# Minibinder variants against a Linum S-protein homolog

The target was an S-protein homolog from Linum, possibly a single domain of it.

Target sequence: MVIHKKLQFAAVLLATVVAALATNQPDNLPNELTVHVISNLRDKILIVHCQSESFDLGARVLEIGRGFSWGFRRKFNTHFRCDLAVEDKRLTVDAFVNGGTYRKYIYVRDSGVYGEDLIAVWRQI

Starting binder sequence: DEFFDLPDGIFYIQPEYDFRIPDRRRRLLYIVLFDADGRQLAFIEATNRDELRALYRAAVARILAAR

Predicted starting complex, target first:
Amino acid sequence: MVIHKKLQFAAVLLATVVAALATNQPDNLPNELTVHVISNLRDKILIVHCQSESFDLGARVLEIGRGFSWGFRRKFNTHFRCDLAVEDKRLTVDAFVNGGTYRKYIYVRDSGVYGEDLIAVWRQI
Amino acid sequence: DEFFDLPDGIFYIQPEYDFRIPDRRRRLLYIVLFDADGRQLAFIEATNRDELRALYRAAVARILAAR
Repeated sequence: MVIHKKLQFAAVLLATVVAALATNQPDNLPNELTVHVISNLRDKILIVHCQSESFDLGARVLEIGRGFSWGFRRKFNTHFRCDLAVEDKRLTVDAFVNGGTYRKYIYVRDSGVYGEDLIAVWRQI
Repeated sequence: DEFFDLPDGIFYIQPEYDFRIPDRRRRLLYIVLFDADGRQLAFIEATNRDELRALYRAAVARILAAR
């Protein structure tokens, strides 16, 4: 029966892939982390206020090509969130979340907010 | 940027620049260290990255020694 051999091989390959995904990418995340926020907005001022429960970075005013970064040690339940304002538009984004995907570089562009992937788009007014 | 060993409860902030975008103003090179209560512990200014790293490590060592 031909399909049993192919199915067994496919099942082994699928189990291998599932096992790799199920092993949950080893949690070897560095204990020292940095987050970077950079404005790429043309001819607009960006106001950024990032904070966690324990650390408030304060509101910062950014021109194009400028930003800031901060460093911290990973702690249980570390979560940084940034409030972004440009003209009459506002967004809130997660700059860092513990236990999963985090954003290390955040670029604020006219088309939207980018980490490793697109995070959010501005709402049209 | 490599940091030797950031202590628990210490945060730093530094300026960031996108060098792909022209800027005629001087780009400053500094690091500010804070404790978990938001108190400034150190301000480190340098003229190049190697100097910044050396001064950073010295500042962290002083903070650890004072604990």

All structures and binding outcomes described here came from computation rather than measurement.

## The binder's loops and first strand

The first variant was F3H+D18N. Both positions lay in binder loops, Phe3 resting against target Glu32 and Asp18 hydrogen bonding with target Asn40 and the backbone of Gly65. The variant scored above the starting design and became the parent. His3 met target Pro30 and hydrogen bonded to Arg103. Asn18 kept the aspartate's bonds, packed against target Ile38 and added a bond to the Ser39 backbone. An amide can donate hydrogen bonds where a carboxylate cannot, which may have helped, though neither replacement was tested alone.

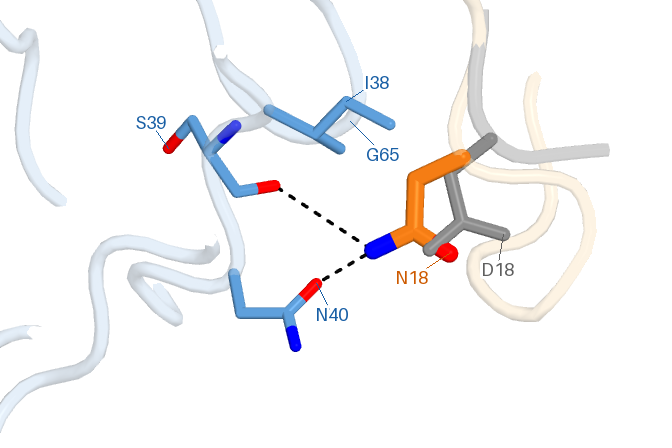
D18N beside target Ile38, Ser39, Asn40 and Gly65, with the old side chain in gray, the new one in orange and target residues in blue. In every panel, a dashed line is a polar contact in that particular model; the text follows the consensus of the predictions, so the two can differ.

H3F+F11E removed the histidine from target Pro30 and Arg103 and changed Phe11, a first-strand residue lying against target Phe55 and Phe72. It ranked far worse than the parent, and no reliable binding mode emerged. A carboxylate is a poor partner for aromatic rings, so Glu11 was a plausible cause, alongside the loss of the histidine's hydrogen bond.

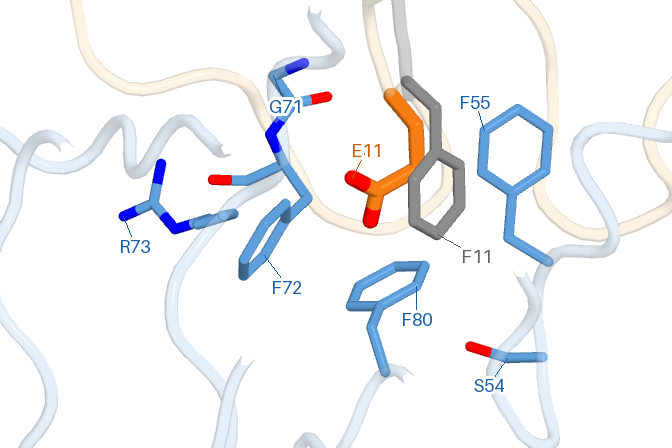
F11E laid onto the parent's pose, near target Phe55, Phe72 and Phe80.

Next came L6I+I13A. In the binder's amino-terminal loop, Leu6 touched target Glu32 and Phe72, while Ile13 on the strand contacted target Phe55, Leu57, Arg60 and Phe68. By the score this pair was greatly inferior, and its placement was uncertain. Isoleucine preserved the size and hydrophobicity of position 6, whereas alanine probably left much of the patch under position 13 uncovered.

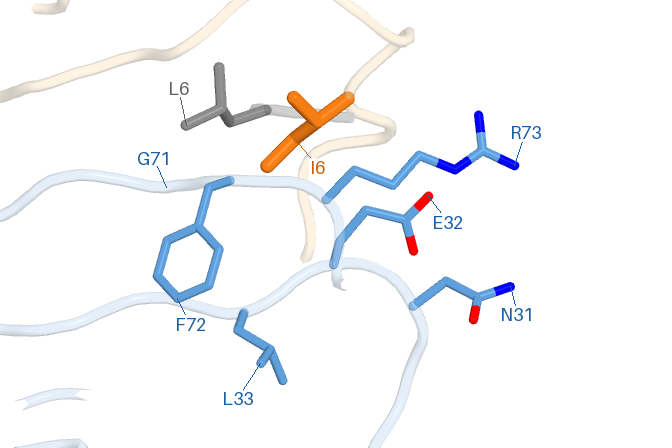
L6I with target Asn31, Glu32, Phe72 and Arg73.

P7I+Y12W+E16S altered a proline that grazed target Arg73 and two strand residues whose backbones paired with the target's. Through their side chains, Tyr12 hydrogen bonded to target Glu32, and Glu16 to target His36 and Ser69. The variant scored well below the parent and could not be placed with confidence. Tryptophan lacks tyrosine's hydroxyl and serine has little of glutamate's reach, so both polar attachments may have suffered.

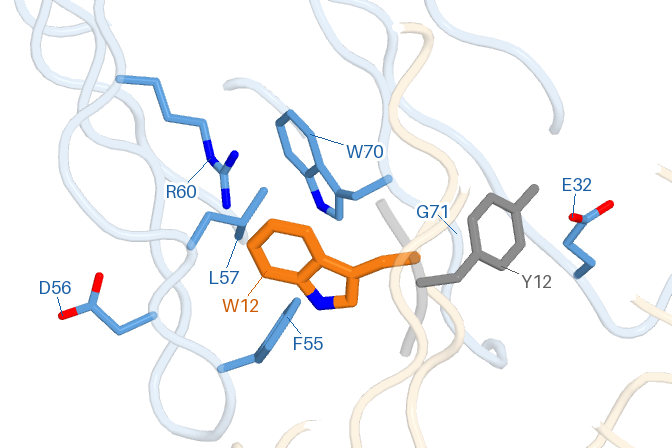
Y12W on the parent's pose, with target Glu32, Trp70 and Gly71.

In P15Q+F34M, the outgoing proline lay lightly against target Gly67 and Phe68, and Phe34, on the binder's second strand, contacted target Phe55. The ranking was much worse. Gln15 only brushed target Arg66, Gly67 and Phe68, and Met34 had no lasting contact. Binder His3 also lost target Pro30 and Arg103. The flexible methionine may have been a poor substitute for ring-against-ring packing, and losing proline may have loosened the strand.

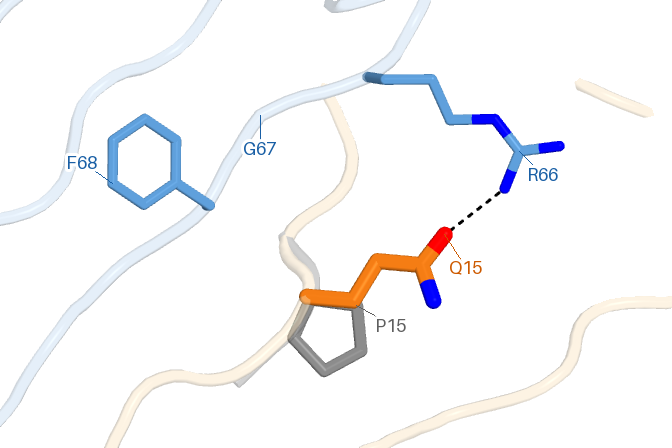
P15Q beside target Arg66, Gly67 and Phe68.

H3F+F11P+R25P again changed the residues facing target Pro30 and Phe55, together with loop residue Arg25. That arginine formed a salt bridge with target Glu63 and bonded to the Ile64 backbone, but sat near the like charge of Arg66. This combination fell far below the parent in score, without a dependable pose. Proline at position 11 removed an aromatic ring and could have distorted the strand, although the other replacements also gave up interactions.

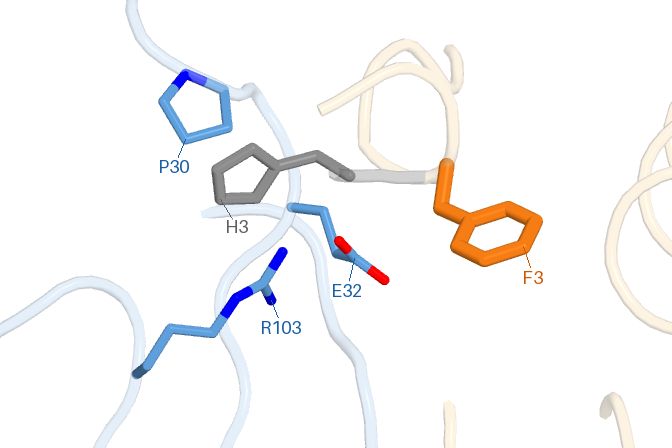
H3F laid onto the parent's pose, near target Pro30, Glu32 and Arg103.

Y12P+P15L replaced the tyrosine whose backbone paired with target Gly71 and the proline beside target Gly67 and Phe68. It ranked much worse, and the model gave no trustworthy complex. Proline has no backbone NH to donate, so at position 12 it probably disrupted strand pairing as well as removing the hydroxyl that reached target Glu32.

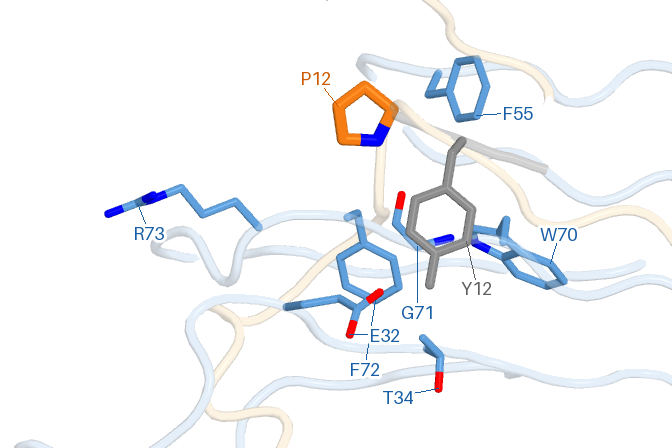
Y12P on the parent's pose, with target Glu32, Trp70, Gly71 and Phe72.

## Around target Glu32 and Phe72

F4L+L6I+R25K made three conservative loop replacements. Phe4 and Leu6 both touched target Glu32, Leu6 also met Phe72, and Arg25 lay by target Glu63, Ile64 and Arg66. The variant was superior by the score and became the new parent. Leu4 kept the phenylalanine's contacts. Ile6 retained the backbone bonds to target Asn31 and Arg73 and extended its packing to Gly71 and Arg73, while Lys25 had no persistent contact.

The β-branched isoleucine may have fitted this surface more closely, and relief of repulsion from target Arg66 may have offset the lost salt bridge. The credit could not be divided, but the result pointed to I13A as the likelier problem in L6I+I13A.

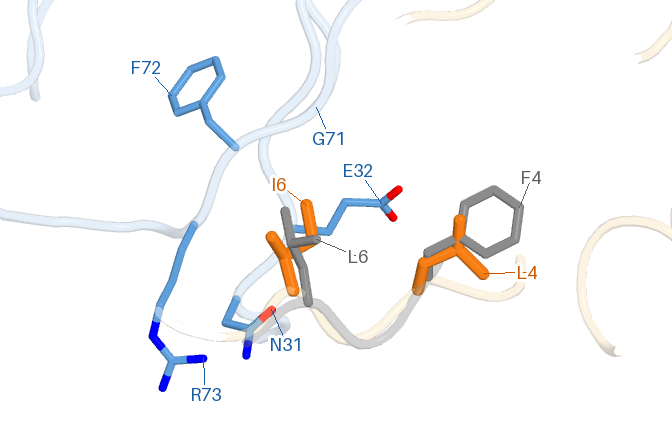
L6I and F4L against target Asn31, Glu32, Gly71, Phe72 and Arg73.

I6V+F11E+Q14G shortened Ile6, put a charge in place of Phe11, which now touched target Ser54, Phe55 and Phe72, and removed the side chain of Gln14, whose backbone paired with target Ser69. The score lay far below the new parent's, and the binder's position was unresolved. As before, glutamate seemed ill suited to the aromatic patch, though reduced packing from valine and added flexibility from glycine could have contributed.

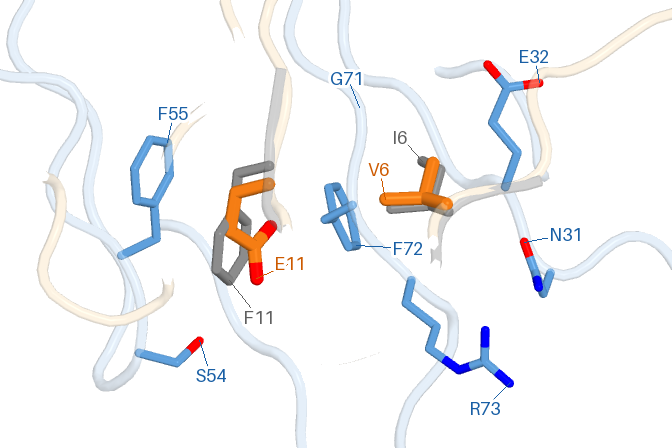
I6V and F11E laid onto the parent's pose, near target Glu32, Phe55 and Phe72.

I6L+Y12R+Q14G changed the isoleucine on target Phe72, the tyrosine bonded to target Glu32 and the glutamine opposite target Ser69. It ranked worse, and the binder shifted. Arg12 made a salt bridge with target Glu32 and reached Gln25 and Pro26, Leu6 no longer touched target Gly71, and Gly14 still paired with target Ser69. However, binder Leu4 lost target Glu32, and binder Glu16 lost its bond to target His36. The new charge pair apparently did not repay these losses.

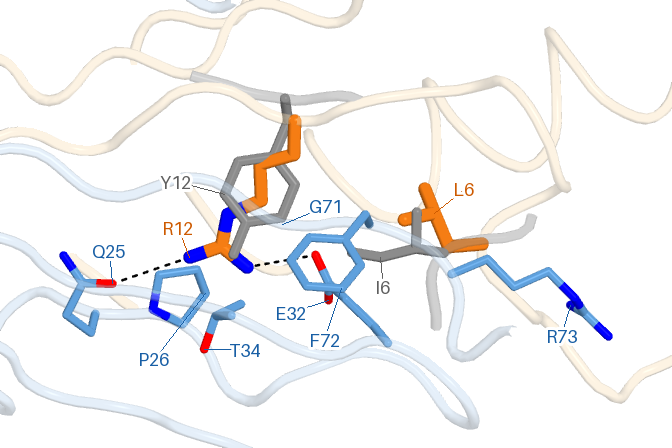
I6L and Y12R with target Gln25, Pro26, Glu32 and Phe72, the parent laid onto the variant's pose.

## The two ends of the paired strand

H3F+L4F+N18E involved loops at both ends of the first strand. His3 now hydrogen bonded to target Glu32, Leu4 rested on the same residue, and Asn18 bonded to target Ser39, Asn40 and Gly65. The variant was far inferior by the score. Phe3 spread over target Pro30, Glu32, Tyr102 and Arg103 without the hydrogen bond, and Phe4 kept the leucine's contacts. Glu18 lost steady contact altogether, and binder Ile21 left target Asn40 and Gly65. The longer, charged side chain probably did not fit where asparagine had.

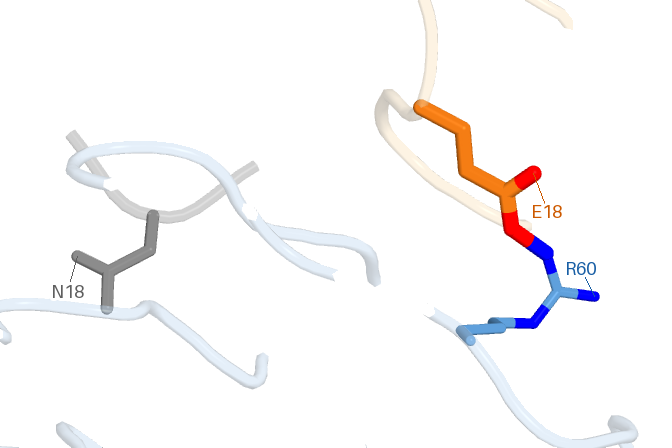
N18E with target Arg60, the parent laid onto the variant's pose.

F11V+E16D shortened two strand residues, the phenylalanine on target Phe55 and Phe72 and the glutamate bonded to target His36 and Ser69. It scored much lower than the parent, in a displaced pose. Val11 touched target Phe55 and Trp70 but not Phe72, Asp16 kept the bond to target His36 but lost Ser69, and binder Ile13 came away from target Phe55. Retaining hydrophobicity and charge seemed insufficient without the original reach.

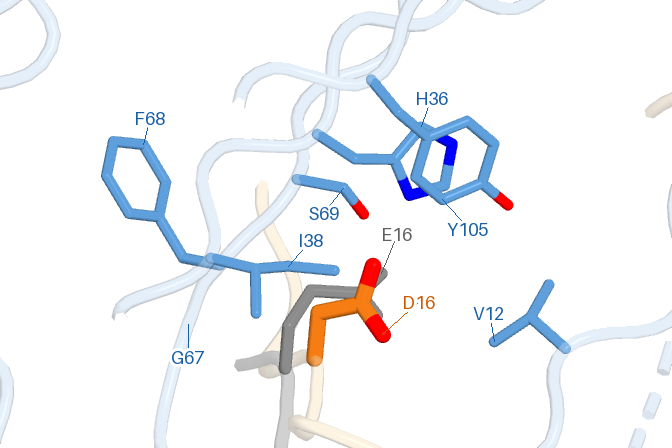
E16D near target His36, Ile38 and Ser69, the parent laid onto the variant's pose.

I6Q+Y12R+F34W replaced the binder residues lying on target Phe72, Glu32 and Phe55, respectively. Its rank was far worse, and no convincing pose was found. Glutamine brought a polar group to an aromatic surface and tryptophan may have crowded target Phe55, but without a pose these remained guesses.

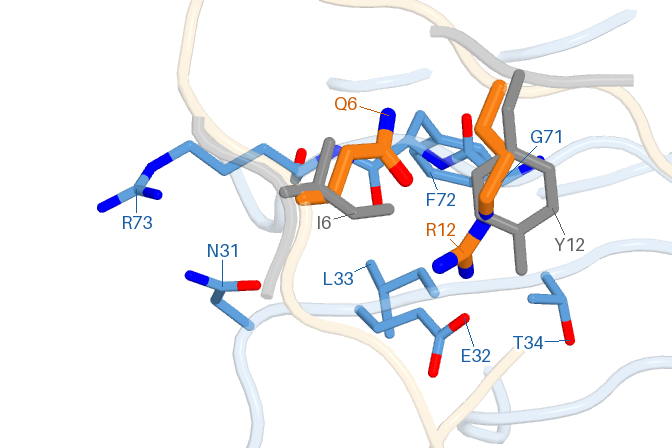
I6Q and Y12R on the parent's pose, with target Glu32, Gly71, Phe72 and Arg73.

Q14Y+E16D addressed the stretch paired with target Ser69 and Gly67, where Gln14 contributed only backbone bonding and Glu16 also reached target His36 and Ser69 by its side chain. This variant scored far below the parent and had no well-defined placement. Its overlap with F11V+E16D suggested that aspartate was too short here, although the bulky tyrosine could also have interfered.

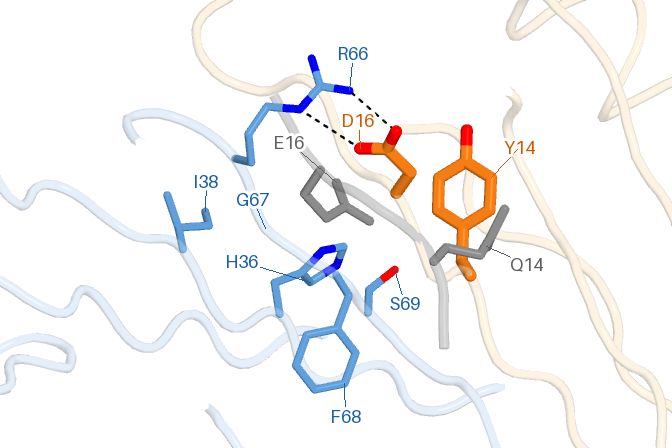
E16D and Q14Y near target His36, Gly67, Phe68 and Ser69.

H3F+I6L+Y12R changed three binder residues that all touched target Glu32, with His3 and Tyr12 hydrogen bonding to it. By the score it was inferior by a wide margin. Phe3 scarcely reached that glutamate, Leu6 lost the backbone bonds to target Asn31 and Arg73, and binder Asp5 lost its bond to Asn31. Arg12 again formed a salt bridge with target Glu32, which seemingly could not compensate for a more loosely held loop.

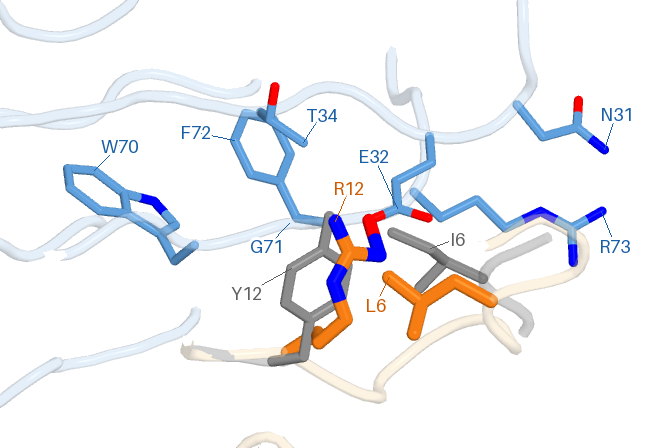
I6L and Y12R beside target Asn31, Glu32, Gly71 and Arg73.

## Target Phe55 and the flanking loops

In P7A+P22E+F34I, Pro7 had only skimmed target Arg73, Pro22 had no regular contact, and Phe34 lay on target Phe55. The variant ranked far worse, with an unreliable pose. Losing the ring at position 34 may have mattered, as suspected with methionine. The prolines' contacts explained little, though they may have stiffened their loops.

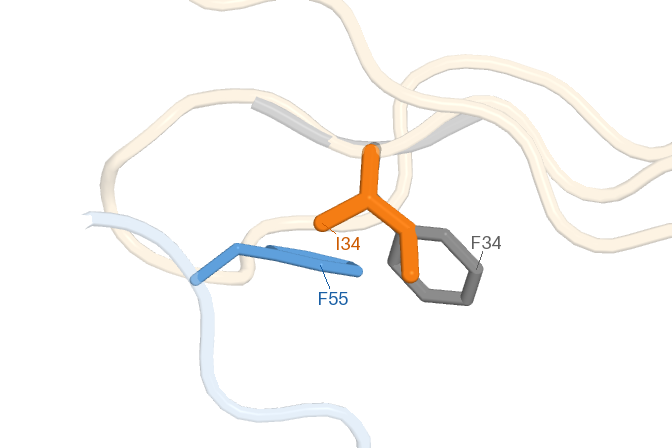
F34I laid onto the parent's pose, beside target Phe55.

E2Q+I13L+P15D combined replacements at Glu2, marginally touching target Arg103, at Ile13, spanning target Phe55, Leu57, Arg60 and Phe68, and at Pro15, beside target Gly67. It scored well below the parent, and the pose moved. Gln2 made no stable contact, and Asp15 gained a salt bridge with target Arg66. Leu13 lost target Phe55, while binder Asp5 and Ile6 lost their bonds to target Asn31. Further salt bridges appeared, to target Arg73 and Glu63, but such surface pairs were perhaps worth less than the original fit.

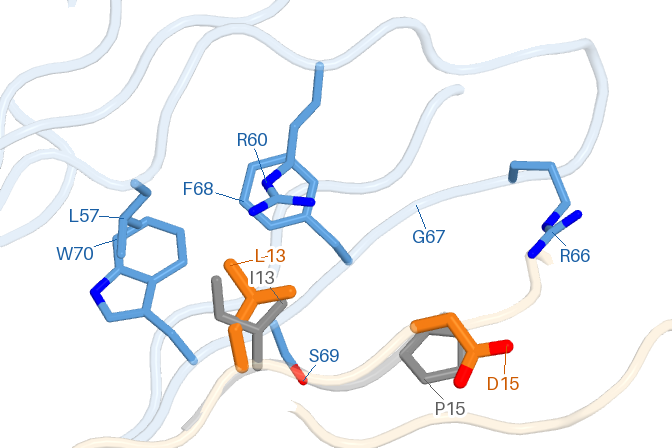
I13L and P15D with target Leu57, Arg60, Arg66 and Phe68.

L4F+I6L restored the starting residues in place of Leu4, on target Glu32, and Ile6, which spanned target Glu32 and Gly71 through Arg73. Lys25 was retained. The variant ranked much worse than the parent. Phe4 made no sustained contact, Leu6 packed only against target Phe72, and binder Ile13 lost target Phe55. This suggested that one or both of Leu4 and Ile6 helped seat the binder, and that R25K alone did not explain the earlier gain.

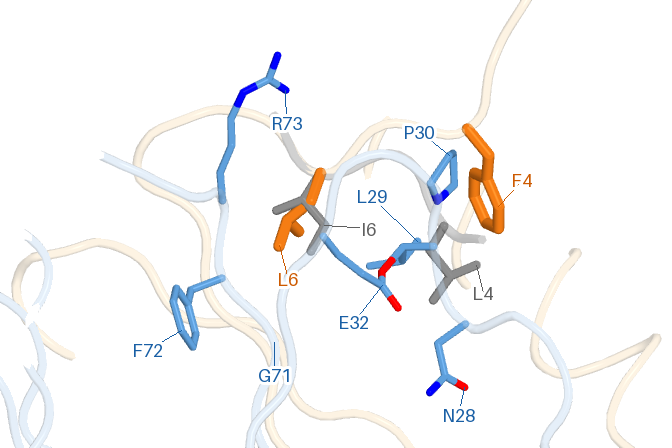
I6L and L4F near target Pro30, Glu32, Phe72 and Arg73, the parent laid onto the variant's pose.

F11P+N18D replaced the ring on target Phe55 and Phe72 and the amide bonded to target Ser39 and Asn40. The result was far inferior by the score, with no credible placement. The starting design had formed a complex with Asp18, so proline in the strand was the stronger suspect.

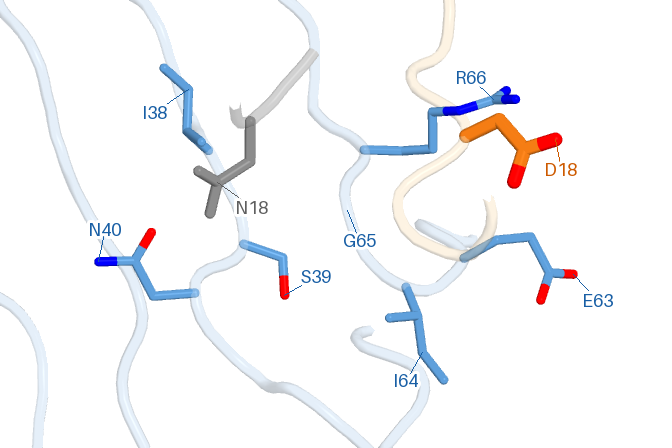
N18D on the parent's pose, with target Ile38, Ser39, Asn40 and Gly65.

## What the predictions favored

The best design overall carried F3H+F4L+L6I+D18N+R25K. It ranked far better than the starting design, and its interface was predicted with confidence.

Final binder sequence: DEHLDIPDGIFYIQPEYNFRIPDRKRRLLYIVLFDADGRQLAFIEATNRDELRALYRAAVARILAAR

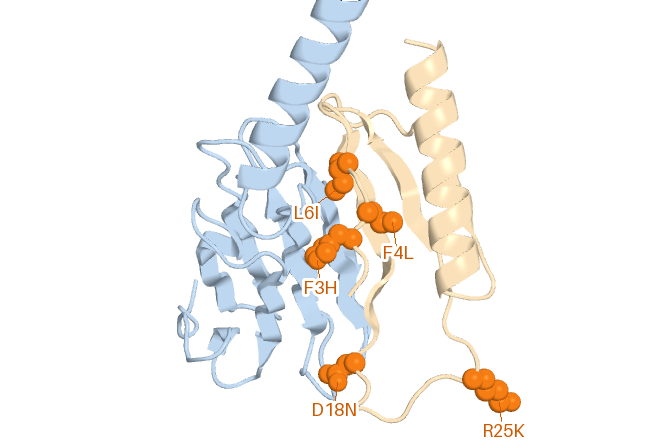
The final complex, with the target in pale blue, the binder in pale orange and side chains differing from the start as orange spheres.

The predictions favored a binder strand paired with the target's edge, with binder positions 12, 14, 16 and 18 bonding to the backbones of target Gly71, Ser69, Gly67 and Gly65. Hydrophobic contact came from the rings of binder Phe11 and Phe34 on target Phe55, and from branched isoleucines at position 6, by target Phe72, and position 13, by target Leu57 and Phe68. Leucine suited position 4, against target Glu32.

The favored polar groups were binder His3 and Tyr12 for target Glu32, a full-length glutamate at 16 for target His36 and Ser69, and a short amide at 18 for target Ser39 and Asn40. Because replacements always came in groups, each preference remained an inference. The modelled results argued against proline at 11 or 12, charged or smaller residues on the hydrophobic patch, shortening Glu16, and trading close packing and hydrogen bonds for new surface salt bridges.